# Nanobody mutations against a BsuPI domain protein

The surface this nanobody covers is a set of beta strands and adjoining loops, with exposed backbone, nonpolar patches and scattered charges. It belongs to a bacterial protein containing an intracellular proteinase inhibitor BsuPI domain.

Target sequence: MLTGYLFSQEGRPFEITVTPRYVDEKRIVVNVQLTNLTNKPLDYLEGFLLERSSSRKLLDEKRVVLTAGYEPSLETGFASTKSMSYEVSKGKPNTYEFVISKLKFFGESKIFTWHPKAGYIRIE

Starting nanobody sequence: EVQLVESGGGLVQPGGSLTLSCAASGFIDRGFVLAWYRQAPGKKRELVAGIFYDGLTFYADSVKGRFTISRDNAKNSVYLQMNSLRAEDTAVYYCAAEDYSVSIGSTDEDYWGQGTLVTVSS

A model of the two together, with the target as the first chain:
């Protein structure tokens, strides 16, 4: 977790870590962990886990729901983790990254996406 | 590596219209947002409009209702239709492909065009 000391203003609202781990010679499990760093409980967040080759070509994209609406809200400072399986690359290792698609805060009807430079962008 | 080339800038009268185009070379996928920024003399570069791979758009308040961003994924291109132009829209407009991954430790690289000048003057 990055410390807030490195930010000159409000930092990013979510900490998302993507950790690939080899299960065996043929399989990788990629863990995606979301931590809510905002001051509001998070009702829903989904995005895409992206698998890229060493040359940055997109090989696969999977929709991942990190906080579902039927679950208790993800409170400030708490984390949620989901795992996805992939095949081991035949050549140089693949990389994995996550992009946010939709999110909703507890008690609010608005649906947002989030862009690192533009901030929250209302979808609905 | 992605290269971006803007075109379509020029001189236009207030109230007029202009379409900017940006052709990307290289692979643009869901990990990138295509966007237009602008920089007027003496001001910071500011976001004008953006479009996600799936077609979701967003706009700066100053251009909502007047500008429309669109993309053609088959042509790897993004467009900015500018209507009802005003003197304050005068700027160099830049096309960008922004990696918007939020993962800790990801290597984020944004790609920028060289810009196209739009002048709104009577």
């Amino acid at each position: 977790m990055l410390t807030g000391y490195l930010f000159s203003q409000e930092g990013r609202p979510f900490e998302i870590t993507v950790t690939p781990r080899y299960v065996d010679e043929k399989r990788i499990v990629v863990n995606v962990q979301l931590t809510n760093l905002t001051n509001k409980p998070l009702d829903y967040l989904e995005g895409f886990l992206l698998e890229r080759s060493s040359s940055r070509k997109l090989l696969d994209e999977k929709r991942v729901v990190l906080t579902a609406g039927y679950e208790p809200s993800l409170e400030t400072g708490f984390a949620s983790t989901k795992s996805m399986s992939y095949e081991v690359s035949k050549g140089k290792p693949n990389t994995y990254e996550f992009v946010i698609s939709k999110l909703k805060f507890f008690g609010e009807s608005k649906i947002f996406t989030w862009h690192p430079k533009a901030g929250y962008i209302r979808i609905e | 590596e992605v290269q971006l080339v803007e075109s379509g800038g020029g001189l236009v009268q207030p109230g007029g219209s202009l379409t900017l185009s940006c052709a990307a070379s290289g692979f643009i996928d869901r990990g990138f947002v295509l966007a237009w920024y602008r920089q007027a003399p003496g001001k910071k570069r500011e976001l004008v409009a953006g479009i996600f791979y799936d077609g979701l758009t967003f706009y700066a308040d100053s251009v909502k209702g007047r500008f429309t961003i669109s993309r053609d994924n088959a042509k790897n291109s993004v467009y900015l239709q500018m209507n009802s132009l005003r003197a304050e829209d005068t700027a160099v407009y830049y096309c960008a492909a922004e990696d918007y991954s939020v993962s800790i430790g990801s290597t984020d690289e944004d790609y920028w065009g060289q810009g196209t000048l739009v002048t709104v003057s009577s």

Residues are numbered sequentially along each chain, not by an antibody scheme, and CDR1, CDR2 and CDR3 are the nanobody's binding loops. All structures and outcomes here are predicted, not measured.

Every mutation is in the binder. Each mutant is built on the incumbent, the best design so far, and its mutations are carried forward only if it ranks higher.

## Leu56 to Gly and Ser103 to Thr

Leu56 in CDR2 rests on target Ile123, while Ser103 in CDR3 touches target Val18 and hydrogen-bonds to the backbone of target Phe98. What happens when they become Gly and Thr?

Result: The ranking is about level, so the starting design stays. Thr103 keeps both contacts, while Gly56 makes no lasting one, which suggests the leucine contact is dispensable here.

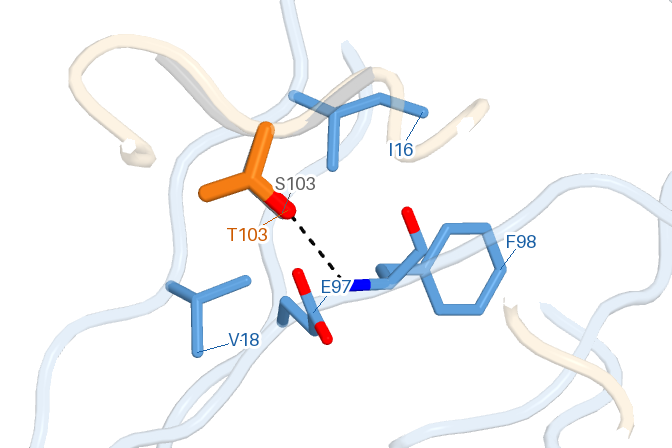
Ser103 to Thr, with the old side chain gray, the new one orange and target Ile16, Val18, Glu97 and Phe98 blue. The close-ups each come from a single predicted structure, whose polar contacts are dashed; a bond that most other predictions lack is treated as absent in the text.

## Asp29 to Thr and Tyr100 to Trp

Asp29 in CDR1 forms a salt bridge with target Arg52 and touches target Leu58. Tyr100 in CDR3 lies against target Val99 and Pro116. How do Thr and Trp fare in their places?

Result: The mutant ranks far lower and cannot be placed reliably on the target. Lost charge or added bulk could be responsible.

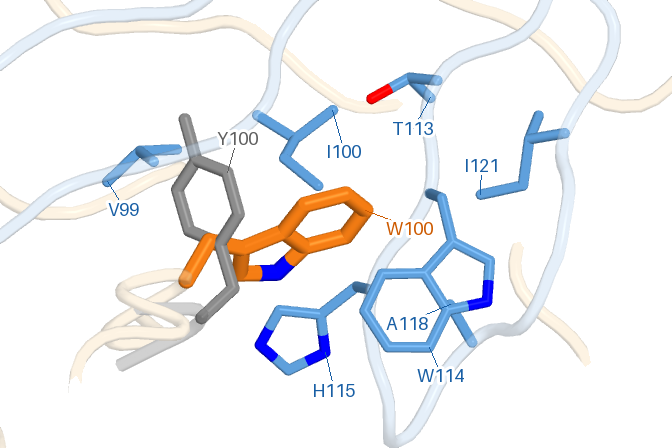
Tyr100 to Trp near target Val99, Ile100, Thr113 and His115.

## Phe32 to Gln and Tyr100 to Trp

Phe32 in CDR1 only grazes target Arg52. What if it becomes Gln while Trp again replaces Tyr100 beside target Val99 and Pro116?

Result: The calculation disfavors the pair, and the binder's position is uncertain. Trp100 appears in both setbacks and may be too large, though it is never tested alone.

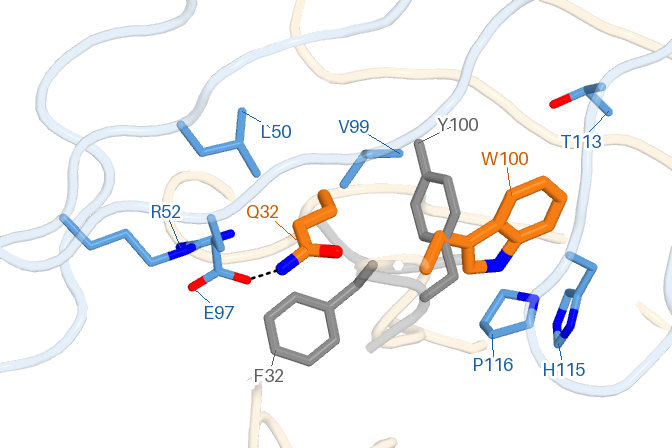
Tyr100 to Trp and Phe32 to Gln, with target Arg52, Val99 and Pro116.

## Asp29 to Trp and Ile104 to His

Ile104 in CDR3 contacts target Glu15 and Thr17, and its backbone hydrogen-bonds to that of target Ile16. What follows when it becomes His and Asp29, the partner of target Arg52, becomes Trp?

Result: The modelled interface deteriorates sharply, leaving no dependable arrangement. Trp cannot form the salt bridge, and polar His may fit the strand less well, but the effects cannot be separated.

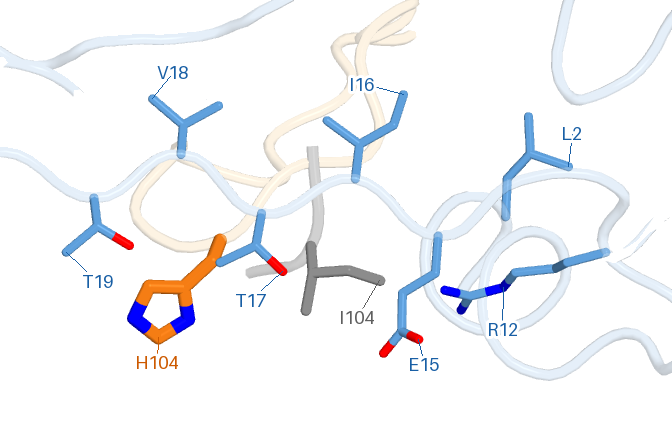
Ile104 to His beside target Glu15, Ile16 and Thr17.

## Asp29 to Asn and Phe58 to Ile

Phe58 in CDR2 covers target Ala118 and Ile121. What if it shrinks to Ile while Asp29, facing target Arg52, becomes Asn?

Result: This mutant is strongly disfavored, and its contacts cannot be trusted. Asn keeps the shape of Asp without its charge, which points to the salt bridge, although losing the Phe58 ring may also count.

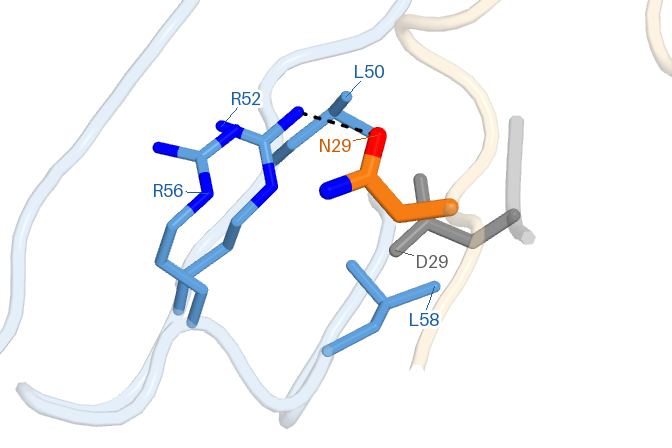
Asp29 to Asn near target Arg52 and Leu58.

## Arg30 to Phe

Arg30 in CDR1 lies against target Phe48 and Glu61, forming a salt bridge with the latter. How does Phe compare?

Result: It ranks far lower, with no settled binding geometry. Arginine offers both a long nonpolar stem and a positive tip, and a ring probably cannot replace that combination.

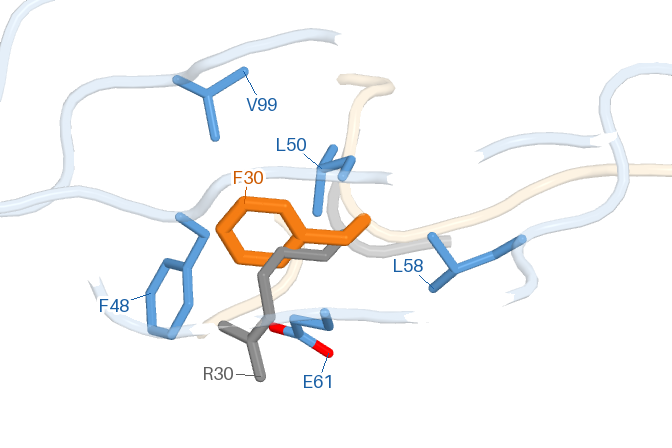
Arg30 to Phe near target Phe48 and Glu61.

## Asp108 to Gly

Asp108 in CDR3 has no consistent contact with the target. What does changing it to Gly do?

Result: The mutant ranks higher and becomes the incumbent. Gly108 just brushes target Arg56. Elsewhere, binder Phe58 gains contact with target His115, and binder Val102 loses contact with target Trp114. These shifts do not clearly explain the gain; glycine may let the loop settle more easily.

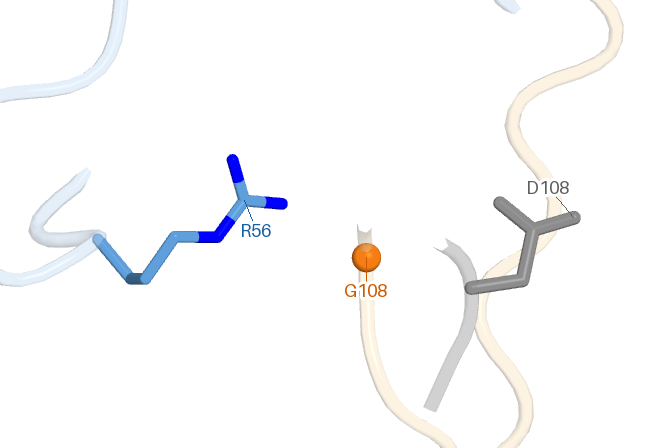
Asp108 to Gly with target Arg56.

## Ser101 to Arg and Ser106 to His

In CDR3, Ser101 touches target Glu97 and hydrogen-bonds to the backbone of target Phe98, while Ser106 skims the same glutamate. How do Arg and His suit these positions?

Result: The calculation strongly disfavors them and finds no reliable placement. Although Arg could pair with the glutamate, larger side chains may crowd the loop away from the strand.

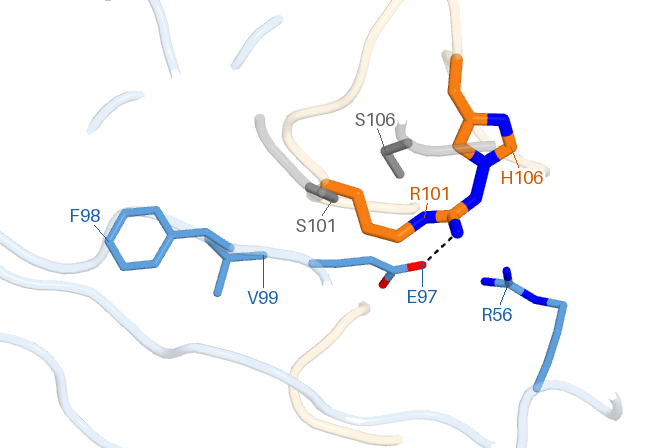
Ser101 to Arg and Ser106 to His, with target Arg56, Glu97 and Phe98.

## Val33 to Ile

Val33 in CDR1 sits against target His115. Does the extra carbon of Ile make a difference?

Result: The ranking is essentially unchanged, and Val33 stays. Ile33 touches the same histidine, so either branched side chain seems adequate.

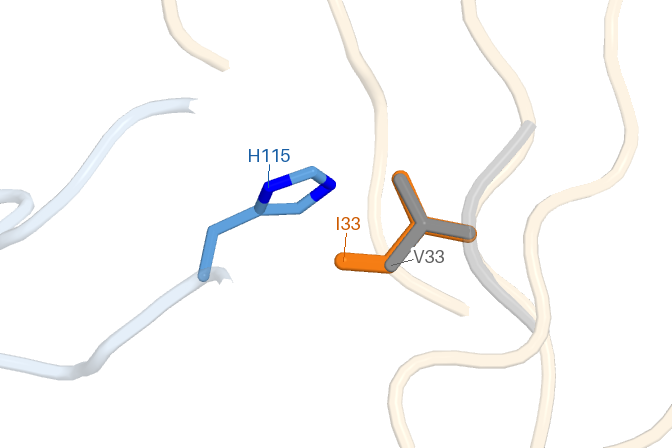
Val33 to Ile beside target His115.

## Asp29 to Ser

What happens when Asp29, which contacts target Arg52 and Leu58, becomes Ser with no accompanying mutation?

Result: The modelled interface deteriorates greatly, and no clear pose emerges. This isolates the importance of Asp29: a short, neutral hydroxyl is probably a poor substitute for a carboxylate facing arginine.

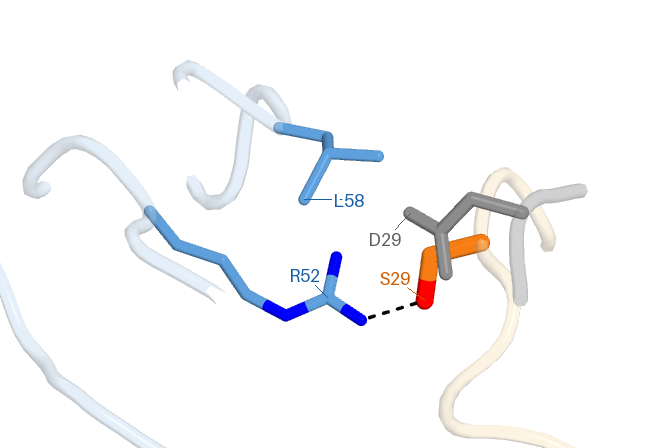
Asp29 to Ser with target Arg52 and Leu58.

## Phe58 to Trp

In the incumbent, Phe58 contacts target His115, Ala118 and Ile121. How does the larger ring system of Trp fare?

Result: The mutant ranks lower. Trp58 meets the same residues, so the contacts do not explain the drop. Phe may simply match the patch's shape better.

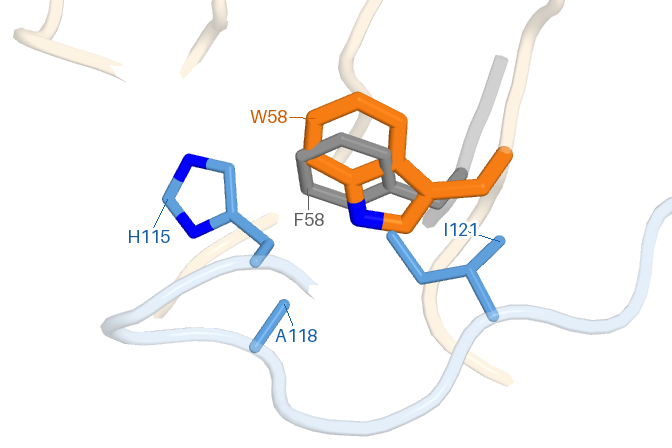
Phe58 to Trp against target His115, Ala118 and Ile121.

## Gly31 to Asp

Gly31 in CDR1 lightly touches target Leu50, Arg52 and Val99. What comes of putting Asp there?

Result: The design ranks far lower, and its pose is unresolved. Despite the nearby arginine, a carboxylate may be crowded against nonpolar residues, or the loop may need glycine's backbone freedom.

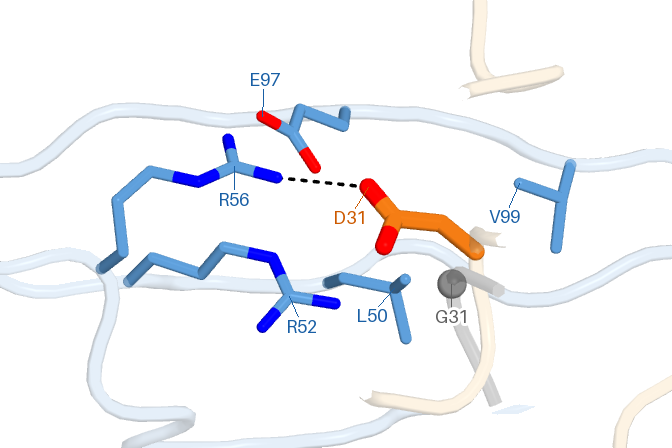
Gly31 to Asp near target Leu50, Arg52 and Val99.

## Asp29 to Trp and Ser101 to Val

Asp29 pairs with target Arg52, and Ser101 hydrogen-bonds to the backbone of target Phe98. What if they become Trp and Val?

Result: The pair is heavily disfavored, with no trustworthy model of the complex. Losing Asp29 could be enough by itself, so this says little about Val101.

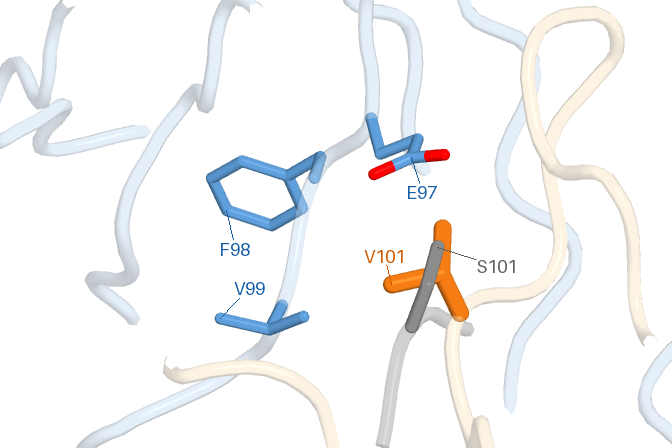
Ser101 to Val beside target Glu97, Phe98 and Val99.

## Ser103 to Thr

Ser103 now touches target Ile16 and Val18 and hydrogen-bonds to the backbone of target Phe98. What does Thr do on its own?

Result: The ranking holds about steady, and Ser103 remains. Thr103 keeps the hydrogen bond and the contact with target Val18, though not with target Ile16, and binder Ser101 loses its packing against target Glu97. The shared hydroxyl is probably what matters.

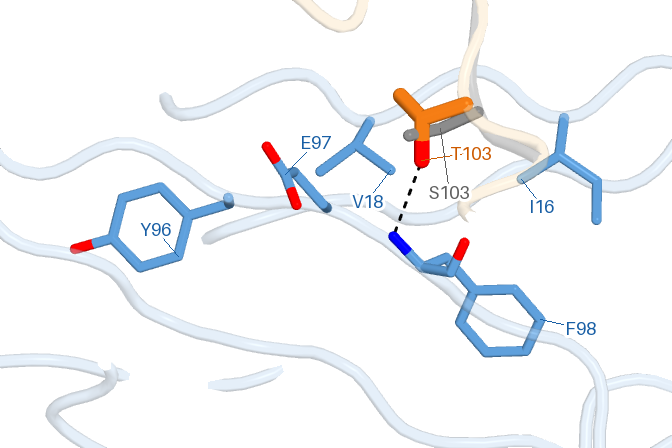
Ser103 to Thr with target Ile16, Val18 and Phe98.

## Arg30 to Tyr and Glu98 to Tyr

Arg30 pairs with target Glu61 and touches target Phe48 and Val99. Binder Glu98 in CDR3 forms a salt bridge with target Lys117. How does Tyr serve at both positions?

Result: The mutant ranks far lower and has no convincing placement. Both salt bridges are removed, and the earlier Phe30 mutant suggests that losing the arginine could suffice.

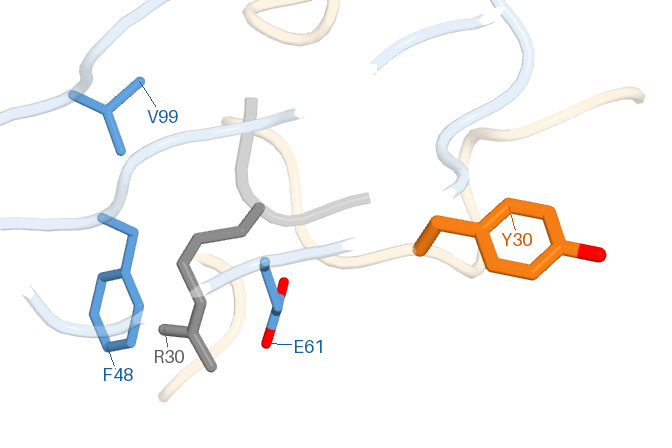
Arg30 to Tyr, laid onto the incumbent's pose, with target Phe48, Glu61 and Val99.

## Phe32 to Tyr and Tyr100 to Ile

Phe32 grazes target Arg52. Binder Tyr100 now contacts target Val99, Ile100 and Pro116, and hydrogen-bonds to target Thr113 and the backbone of target Ile100. What happens with Tyr at 32 and Ile at 100?

Result: The modelled interface improves greatly, and both mutations enter the incumbent. Tyr32 hydrogen-bonds to target Arg56, binder Ile100 rests on target Val99 and Pro116, and binder Glu98 gains a hydrogen bond to target His115. The added hydroxyl and a more compact nonpolar side chain may both help, but neither is tested alone.

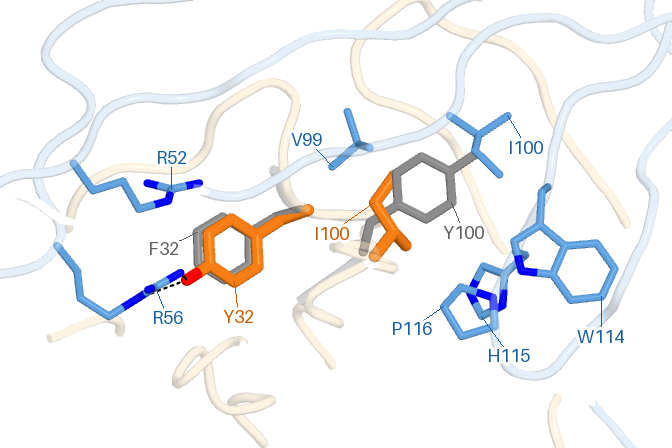
Tyr100 to Ile and Phe32 to Tyr, with target Arg52, Arg56, Val99 and Pro116.

## Phe27 to Trp and Asp29 to Lys

Phe27 in CDR1 makes no lasting target contact, while Asp29 still meets target Arg52 and Leu58. What is the effect of Trp and Lys, respectively?

Result: The calculation strongly disfavors this mutant. Neither new residue holds a contact with the target, and Lys29 probably repels the arginine that Asp attracts.

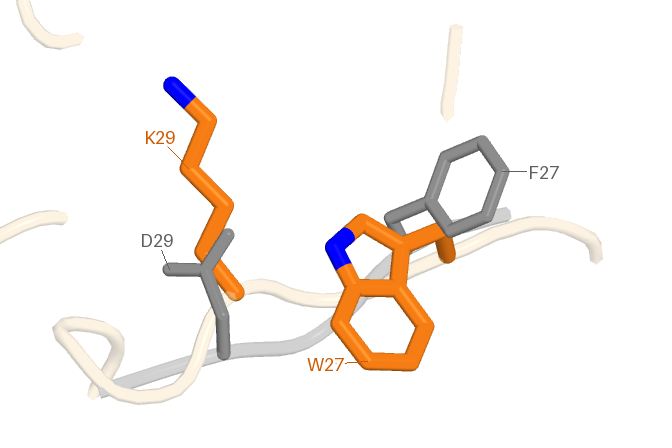
Asp29 to Lys and Phe27 to Trp, with the incumbent laid onto the mutant's pose.

## Phe27 to Met and Leu56 to Val

Phe27 has no regular partner on the target, and Leu56 leans on target Ile123. How do Met and Val compare?

Result: The mutant ranks higher and takes over as incumbent. Met27 likewise lacks a steady contact, and Val56 still meets target Ile123. The contacts offer no explanation, and either mutation could be responsible.

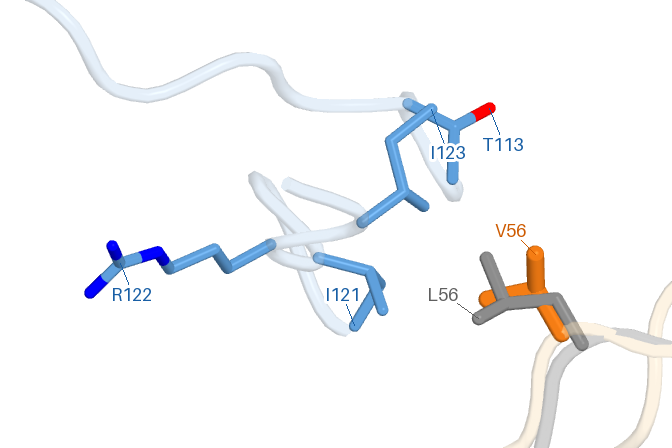
Leu56 to Val near target Ile121 and Ile123.

## The resulting design

The best design carries Phe27 to Met, Phe32 to Tyr, Leu56 to Val, Tyr100 to Ile and Asp108 to Gly. It ranks far higher than the start, and its interface is predicted with confidence.

Final sequence: EVQLVESGGGLVQPGGSLTLSCAASGMIDRGYVLAWYRQAPGKKRELVAGIFYDGVTFYADSVKGRFTISRDNAKNSVYLQMNSLRAEDTAVYYCAAEDISVSIGSTGEDYWGQGTLVTVSS

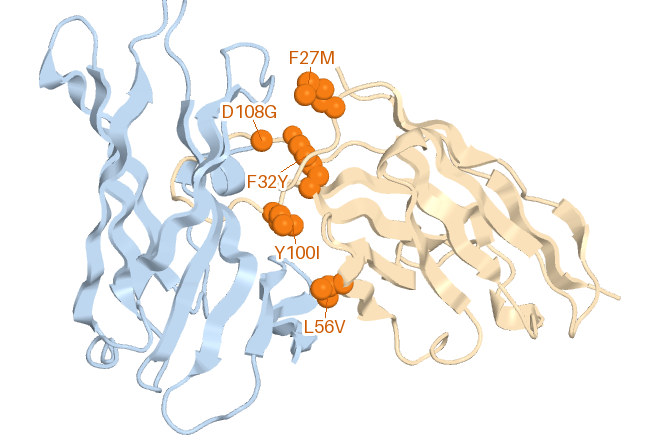
The whole complex, with the target pale blue, the binder pale orange and side chains that differ from the start as orange spheres.

## What does this target want from a binder?

The predictions favor matched charges in CDR1: Asp29 facing target Arg52 and Arg30 facing target Glu61, followed by glycine at 31. Single mutations support each of these. Binder Glu98 and Asp110 also pair with target Lys117, though their contributions are not isolated.

Along CDR3, the favored design joins the backbones of Val102 and Ile104 to those of target Phe98 and Ile16, with Ser at 101 and a small hydroxyl side chain at 103. Compact, nonpolar Ile at binder position 100 is favored together with Tyr32, which reaches target Arg56, and Gly is preferred to Asp at 108.

Around target His115 and Ile121, the models place binder Phe52 and Phe58, with Val or Ile acceptable at 33. Position 56 appears to tolerate smaller side chains.

The predictions argue against removing or reversing the charges at 29 and 30, adding Asp at 31 or enlarging Phe58 to Trp. Less certainly, because they appear only in paired mutations, Trp at 100, His at 104 and bulky residues at 101 and 106 are also disfavored.